Substitutions in a nanobody against a Hyphomicrobiales Rv2179c-like protein

The surface covered by the binder consists of an exposed β-strand and a neighbouring helix, where acidic side chains surround an aromatic patch. It belongs to a 3'-5' exoribonuclease Rv2179c-like domain-containing protein from Hyphomicrobiales, and the binder is a 124-residue nanobody. All structures are computed, so every effect on binding is a prediction rather than a measurement.

Target sequence: MRDLMIDIETLGSRPGSVILSIGAVTFDAETGQLGDEFYSAIDPETAVSIGLTTDVATMMWWMKQSEDARRAAFCGERHLAPVLIEFAEFVRSADASRVWAKPPSFDLVLLEAAFRACILPVPWHFRTHRDCRTIFDLTNTKQPDVGTAHNALDDAKGQALGVIAAYSTLGGNLPPQEQPNDGTRRTFVIPDGQYAVLDEDGRATGEVRPLPTPQEPSGGAT

Starting nanobody: QVQLVESGGGSVQAGGSLRLSCAASGSTISDYNLAWFRQAPGKGREGVAVINSETKYADAVKGRFTISQDNAKNTLYLQMNSLKPEDTAMYYCAARKSDRGYIGGLNEKFYDYWGQGTQVTVSS

The two are predicted to dock like this:
Amino acid sequence: MRDLMIDIETLGSRPGSVILSIGAVTFDAETGQLGDEFYSAIDPETAVSIGLTTDVATMMWWMKQSEDARRAAFCGERHLAPVLIEFAEFVRSADASRVWAKPPSFDLVLLEAAFRACILPVPWHFRTHRDCRTIFDLTNTKQPDVGTAHNALDDAKGQALGVIAAYSTLGGNLPPQEQPNDGTRRTFVIPDGQYAVLDEDGRATGEVRPLPTPQEPSGGAT
Amino acid sequence: QVQLVESGGGSVQAGGSLRLSCAASGSTISDYNLAWFRQAPGKGREGVAVINSETKYADAVKGRFTISQDNAKNTLYLQMNSLKPEDTAMYYCAARKSDRGYIGGLNEKFYDYWGQGTQVTVSS
Repeated sequence: MRDLMIDIETLGSRPGSVILSIGAVTFDAETGQLGDEFYSAIDPETAVSIGLTTDVATMMWWMKQSEDARRAAFCGERHLAPVLIEFAEFVRSADASRVWAKPPSFDLVLLEAAFRACILPVPWHFRTHRDCRTIFDLTNTKQPDVGTAHNALDDAKGQALGVIAAYSTLGGNLPPQEQPNDGTRRTFVIPDGQYAVLDEDGRATGEVRPLPTPQEPSGGAT
Repeated sequence: QVQLVESGGGSVQAGGSLRLSCAASGSTISDYNLAWFRQAPGKGREGVAVINSETKYADAVKGRFTISQDNAKNTLYLQMNSLKPEDTAMYYCAARKSDRGYIGGLNEKFYDYWGQGTQVTVSS
């Protein structure tokens, strides 16, 4: 599976916040397959004991959620560190080239802070980050509801299905890509890491939306 | 520590059926996430079926194979119908303790405990 979706539930919105649960699913955005799943809840008291924090706005938000959502979020009995070790093993075994969240500036950044607090290496490279909100907005995609709202695994599955739907929409609107170029530079990123590079004349032909200036895709920089 | 022993393998003609069993001892299988894997000669080991909160099947066996468990007998099953020569492999039972969080998948790296396997041979 090329893709990994991650969702978390927390007691705060900032790096260093308590993580209540981690849900993840492997998938392939292009084939539409869902794969392997991870879920673990965490005892919030064990996270606070190592210096993670809570905030009042997030606690008040939880008070407004359904009883089922609150029961699932606050039932964790496991220490944070063992859960992060298992999660890192899952991420490494998935070996995904794209790590998705909605958005990565929340889920992935808060997880990175939790890994640091436990003195554990982060199991992904920051260049793998992919943002569901951006692709959903671009494709006018509404993700499906899956299971219980605010359950980390169910939400991750809904987000992965949303990305699959967004890729299907883009498949009809992407530039033709029968063959990746042999390294001759083009103007845009090709999914397999090769480009159709524009020649030195910078010409794009046959496209409704030509690229007047080829730019090395800064997708690696984003 | 759970110990897993597969049985029910054998030779069968294409289109036939077999039922594999995986007897567990030393622990209760209800404490585990359970799966079947297979390995054809000269190939890597691949996931066949997973049973946990939801069942999953490899595409190649979907609709033909059924995973189930009997907690009273401490036994995992794989019902294999409409067998094809491509199903010829060594079949393994695998387990991961469920108290380490939920993992639902066909990736062999997720499973800690393995049986010795049972051979299934499907002839044309």

Numbering is sequential along each chain and follows no antibody scheme. Initially, the binder's CDR3 loop pairs with the target strand at Glu37 and Tyr39, covers target Phe38 and Phe90, and forms salt bridges to target Glu86 and Glu89 on the helix. Each trial alters the best design so far, beginning with this one.

Trial 1. The change evaluated is p.Arg100Ala, and the result is predicted to bind far more loosely than the starting design. In CDR3, Arg100 forms salt bridges with target Glu86 and Glu89 and a backbone hydrogen bond with target Arg78. Alanine cannot pair with the acids, which may be why no reliable binding pose emerges.

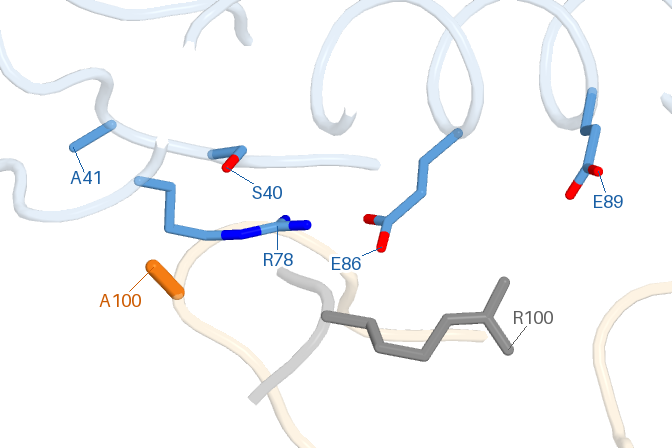
The p.Arg100Ala change overlaid on the earlier pose, with the old side chain gray, the new one orange and target residues, including Arg78, Glu86 and Glu89, blue. The close-ups each come from a single predicted structure, whose polar contacts are dashed; the text counts only contacts that most of the models share.

Trial 2. Here p.Ser53Arg and p.Arg100Ala render the modelled binder less sticky toward the target. Ser53, in CDR2, has no stable target contact. An arginine there restores the net charge lost at position 100, but the variant still cannot be placed with confidence, and the starting design is retained.

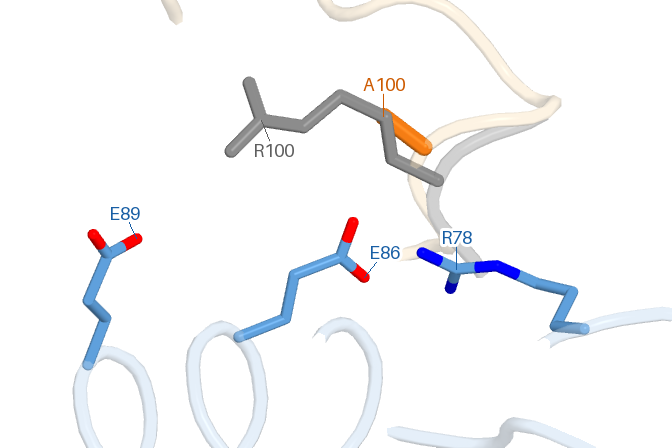
The p.Arg100Ala change on the earlier pose, with target Arg78, Glu86 and Glu89.

Trial 3. The pairing of p.Asn33Thr with p.Arg100Ala is predicted to be beneficial for binding, and both changes are carried forward. The pose shifts: binder Ala100 rests against target Arg78, and binder Gly101 gains a backbone hydrogen bond with target Tyr39, while the salt bridge from binder Glu54 to target Lys157 is among the losses. Comparison with trial 1 credits Thr33 with the rescue. Neither asparagine nor threonine at this CDR1 position steadily contacts the target, so the effect is presumably indirect.

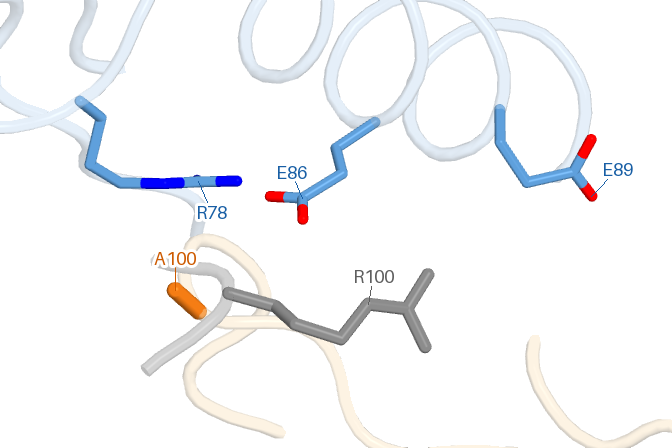
The p.Arg100Ala change beside target Arg78, Glu86 and Glu89.

Trial 4. Judged against the best design so far, p.Gly101Val with p.Phe110His confers greatly diminished predicted binding. In CDR3, the Gly101 backbone bonds to target Tyr39 and Glu86, and Phe110 lies against target Thr26, Asp36, Phe90, Ser93 and Ala94. The variant has no dependable pose. Valine may restrict the backbone and histidine is more polar than phenylalanine, but their effects cannot be separated.

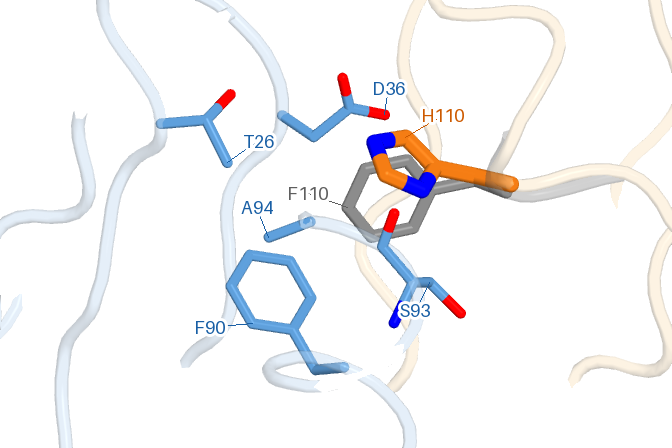
The p.Phe110His change on the earlier pose, with target Thr26, Asp36, Phe90, Ser93 and Ala94.

Trial 5. Under evaluation are p.Gly101Ile and p.Tyr102Phe, which give a far looser binder in the prediction. Binder Tyr102 contacts target Asp36 and Phe90 and hydrogen-bonds to the former. Removing its hydroxyl while adding a branched neighbour leaves the placement uncertain. As in trial 4, crowding at binder position 101 is one possible cause.

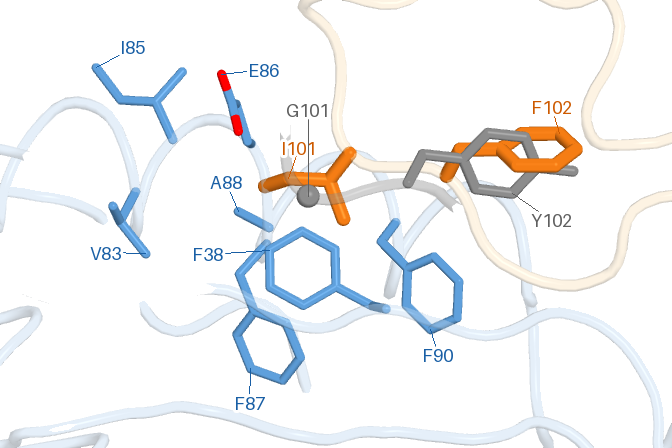
The p.Gly101Ile and p.Tyr102Phe changes on the earlier pose, near target Phe38, Glu86 and Phe90.

Trial 6. In this trial, p.Gly105Asp and p.Leu106Phe make the modelled binder much less sticky. Both original CDR3 residues only graze target Asp36, and the variant finds no convincing pose. The new aspartate may be repelled by that acid, although lost flexibility or the added ring could also be responsible.

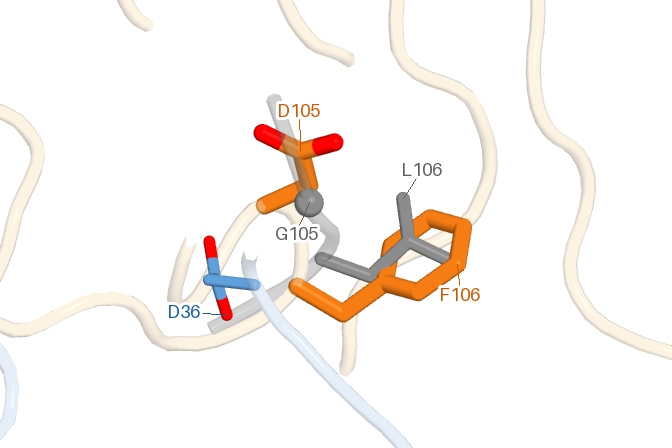
The p.Gly105Asp and p.Leu106Phe changes on the earlier pose, with target Asp36.

Trial 7. Relative to the best design so far, p.Arg96Leu is expected to be strongly detrimental to binding. Arg96, in CDR3, makes only glancing contact with target Glu89 and Ser93, yet the leucine variant cannot be reliably positioned. A positive charge near the acidic helix may matter more than these contacts suggest.

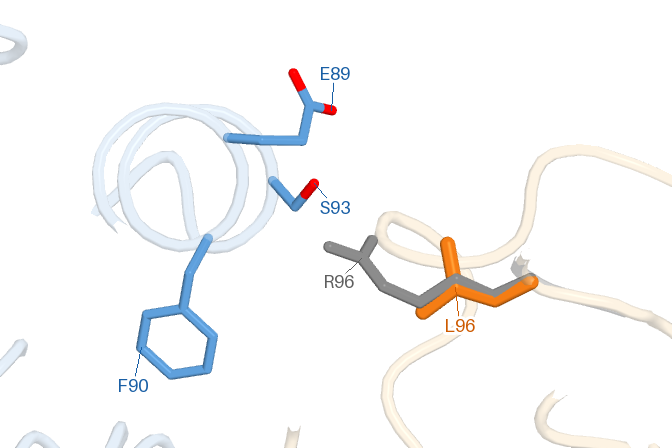
The p.Arg96Leu change on the earlier pose, with target Glu89, Phe90 and Ser93.

Trial 8. Compared with the best design so far, p.Ile103Tyr with p.Gly104Phe confers greatly improved predicted binding, and both are kept. Previously, binder Ile103 pairs with the backbone of target Glu37, while binder Gly104 skims the strand. In the shifted pose, Phe104 takes over that pairing, Tyr103 lies against target Phe90, and binder Lys56 and Arg96 gain salt bridges to target Asp36 and Glu86, respectively. Aromatic packing and better charge pairing plausibly both contribute, but neither change can be credited alone.

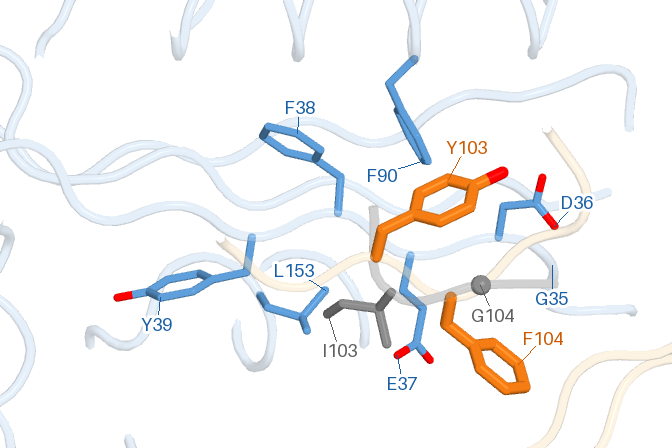
The p.Ile103Tyr and p.Gly104Phe changes among target residues including Glu37, Phe38, Tyr39 and Phe90.

Trial 9. The changes tested are p.Gly101Arg and p.Tyr103Leu, and the resulting nanobody is computed to bind far more loosely. Binder Gly101 lightly brushes target Tyr39 and Arg78, and binder Tyr103 meets target Phe90. No trustworthy pose remains after substitution, perhaps because of added bulk at position 101, loss of the ring at 103, or both.

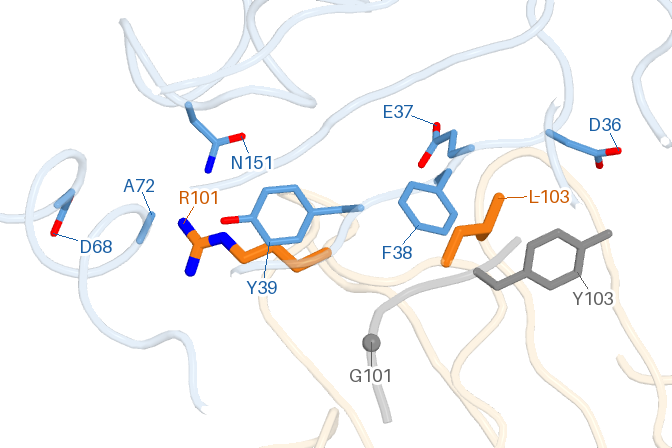
The p.Gly101Arg and p.Tyr103Leu changes with target residues including Asp36, Glu37, Phe38 and Tyr39.

Trial 10. Here p.Lys97Arg renders the modelled binder stickier toward the target, and it is carried forward. Neither lysine nor arginine at this CDR3 position makes a persistent target contact, so the contacts do not explain the gain.

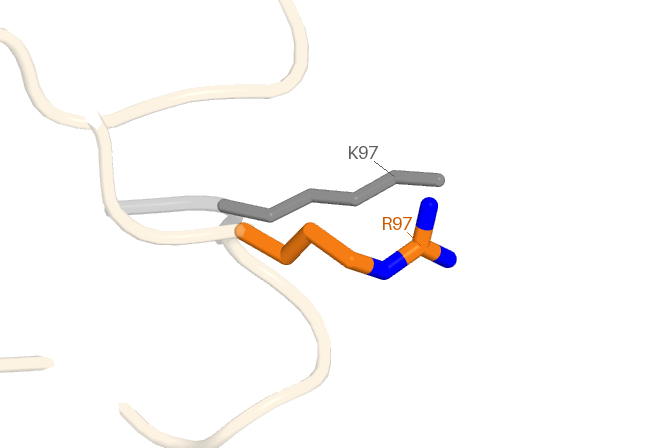
The p.Lys97Arg change, with no target residue close enough to be drawn.

Trial 11. The change p.Tyr103Trp is predicted to be highly detrimental relative to the best design so far. Tyrosine contacts target Phe90, whereas tryptophan also reaches target Phe38, Glu86 and Glu89. New hydrogen bonds appear elsewhere, but binder Lys56 loses its salt bridge to target Asp36, and binder Tyr102 its packing against target Glu37. The larger ring may gain its contacts at the expense of more useful ones.

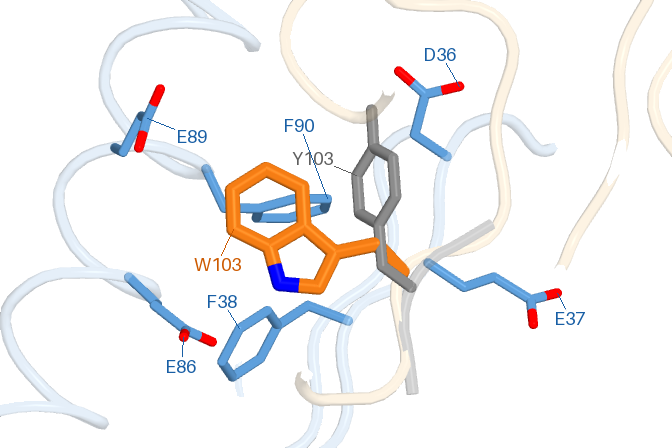
The p.Tyr103Trp change with target residues including Phe38, Glu86, Glu89 and Phe90.

Trial 12. Against the best design so far, p.Asp99Lys with p.Tyr102Arg confers much weaker computed binding. Binder position 99 loses its marginal contact with target Arg78. Binder Arg102 keeps the backbone pairing with target Tyr39, but lacks tyrosine's hydrogen bond to target Glu37 and its packing against Glu37, Tyr39 and Leu153. The missing ring is the likelier cause, though it is not tested alone.

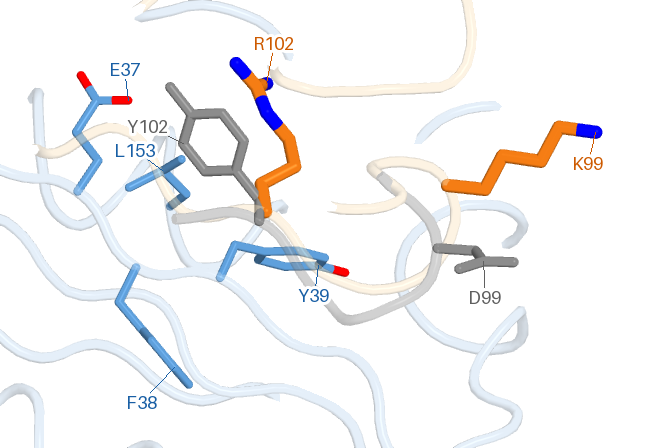
The p.Asp99Lys and p.Tyr102Arg changes with target Glu37, Phe38, Tyr39 and Leu153.

Trial 13. The pair evaluated is p.Tyr102Lys and p.Phe110Arg, and the product is predicted to be a far looser binder. Binder Tyr102 covers the target strand, while binder Phe110 now sits against target Phe38, Glu86, Glu89 and Phe90. With both rings replaced, no clear pose is found, suggesting that positive charge cannot stand in for their packing even on an acidic surface.

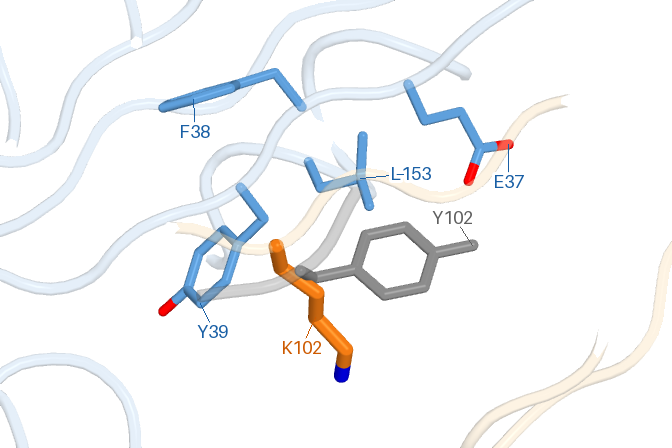
The p.Tyr102Lys change with target Glu37, Phe38, Tyr39 and Leu153.

Trial 14. In this trial, p.Tyr102Phe leaves the modelled binder less sticky. Phenylalanine preserves the backbone pairing and the packing against target Glu37, Tyr39 and Leu153, but the hydrogen bond to Glu37 disappears. This points to a contribution from the tyrosine hydroxyl itself.

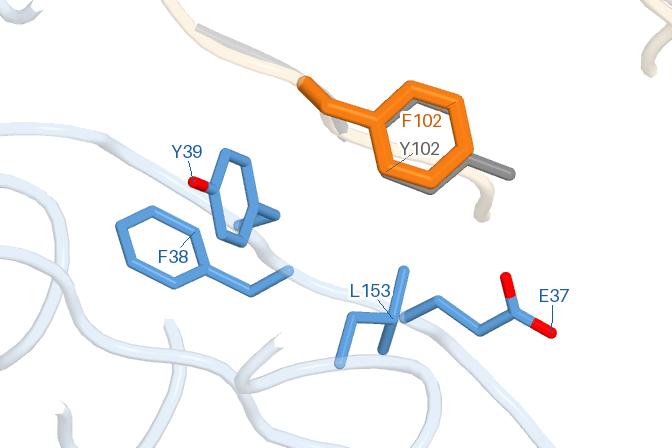
The p.Tyr102Phe change with target Glu37, Phe38, Tyr39 and Leu153.

Trial 15. The change p.Arg96Ile is expected to be very detrimental to binding. Binder Arg96 forms a salt bridge with target Glu86, despite lying near the like charge of target Arg78. Isoleucine has no steady contact, the pose shifts, and binder Ala100 and Asn107 lose hydrogen bonds to target Arg78 and Glu89, respectively. Together with trial 7, this suggests that the arginine helps hold CDR3 against the helix.

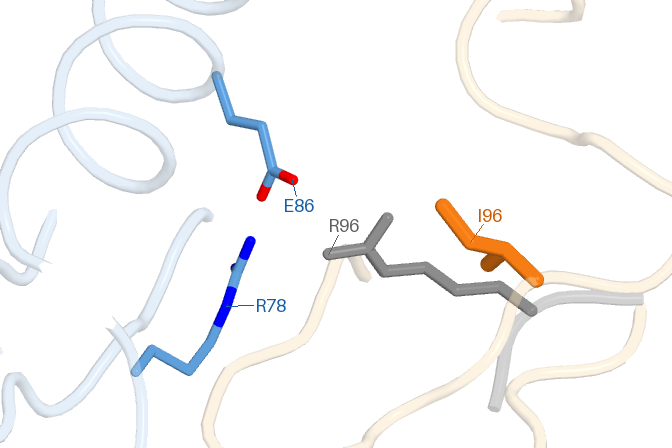
The p.Arg96Ile change with target Arg78 and Glu86.

The best design overall is that of trial 10, which carries p.Asn33Thr, p.Lys97Arg, p.Arg100Ala, p.Ile103Tyr and p.Gly104Phe. It is predicted to bind far better than the starting nanobody, through a confidently modelled interface.

Final nanobody: QVQLVESGGGSVQAGGSLRLSCAASGSTISDYTLAWFRQAPGKGREGVAVINSETKYADAVKGRFTISQDNAKNTLYLQMNSLKPEDTAMYYCAARRSDAGYYFGLNEKFYDYWGQGTQVTVSS

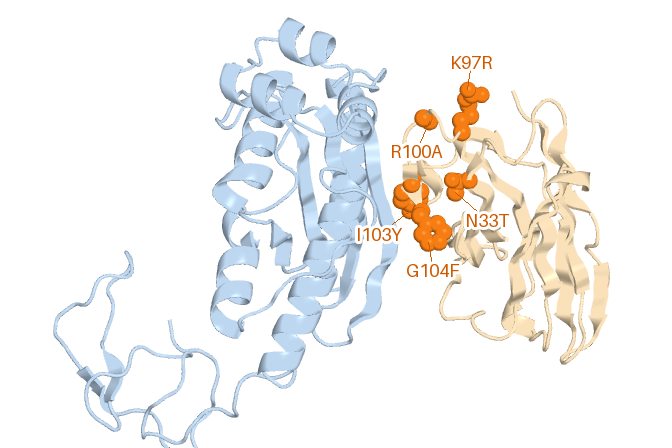
The final complex, with the target pale blue, the binder pale orange and side chains that differ from the start as orange spheres.

The predictions favor a CDR3 that pairs its backbone with the target strand and lays aromatic rings across strand and helix. On the binder, this means Tyr102, with its hydroxyl, at target Glu37 and Tyr39, Phe104 at target Glu37, and Tyr103 and Phe110 against target Phe90. Around these rings, binder Lys56, Arg96 and Lys109 pair with target Asp36, Glu86 and Glu89, respectively. Binder Thr33 and Arg97 are favored without steady contact, and Ala100 only in the company of Thr33. The predictions disfavor aliphatic residues at binder position 96 and tryptophan at 103. On the weaker evidence of paired changes, they also disfavor bulk at 101, aspartate at 105 with phenylalanine at 106, and basic residues in place of Tyr102 or Phe110.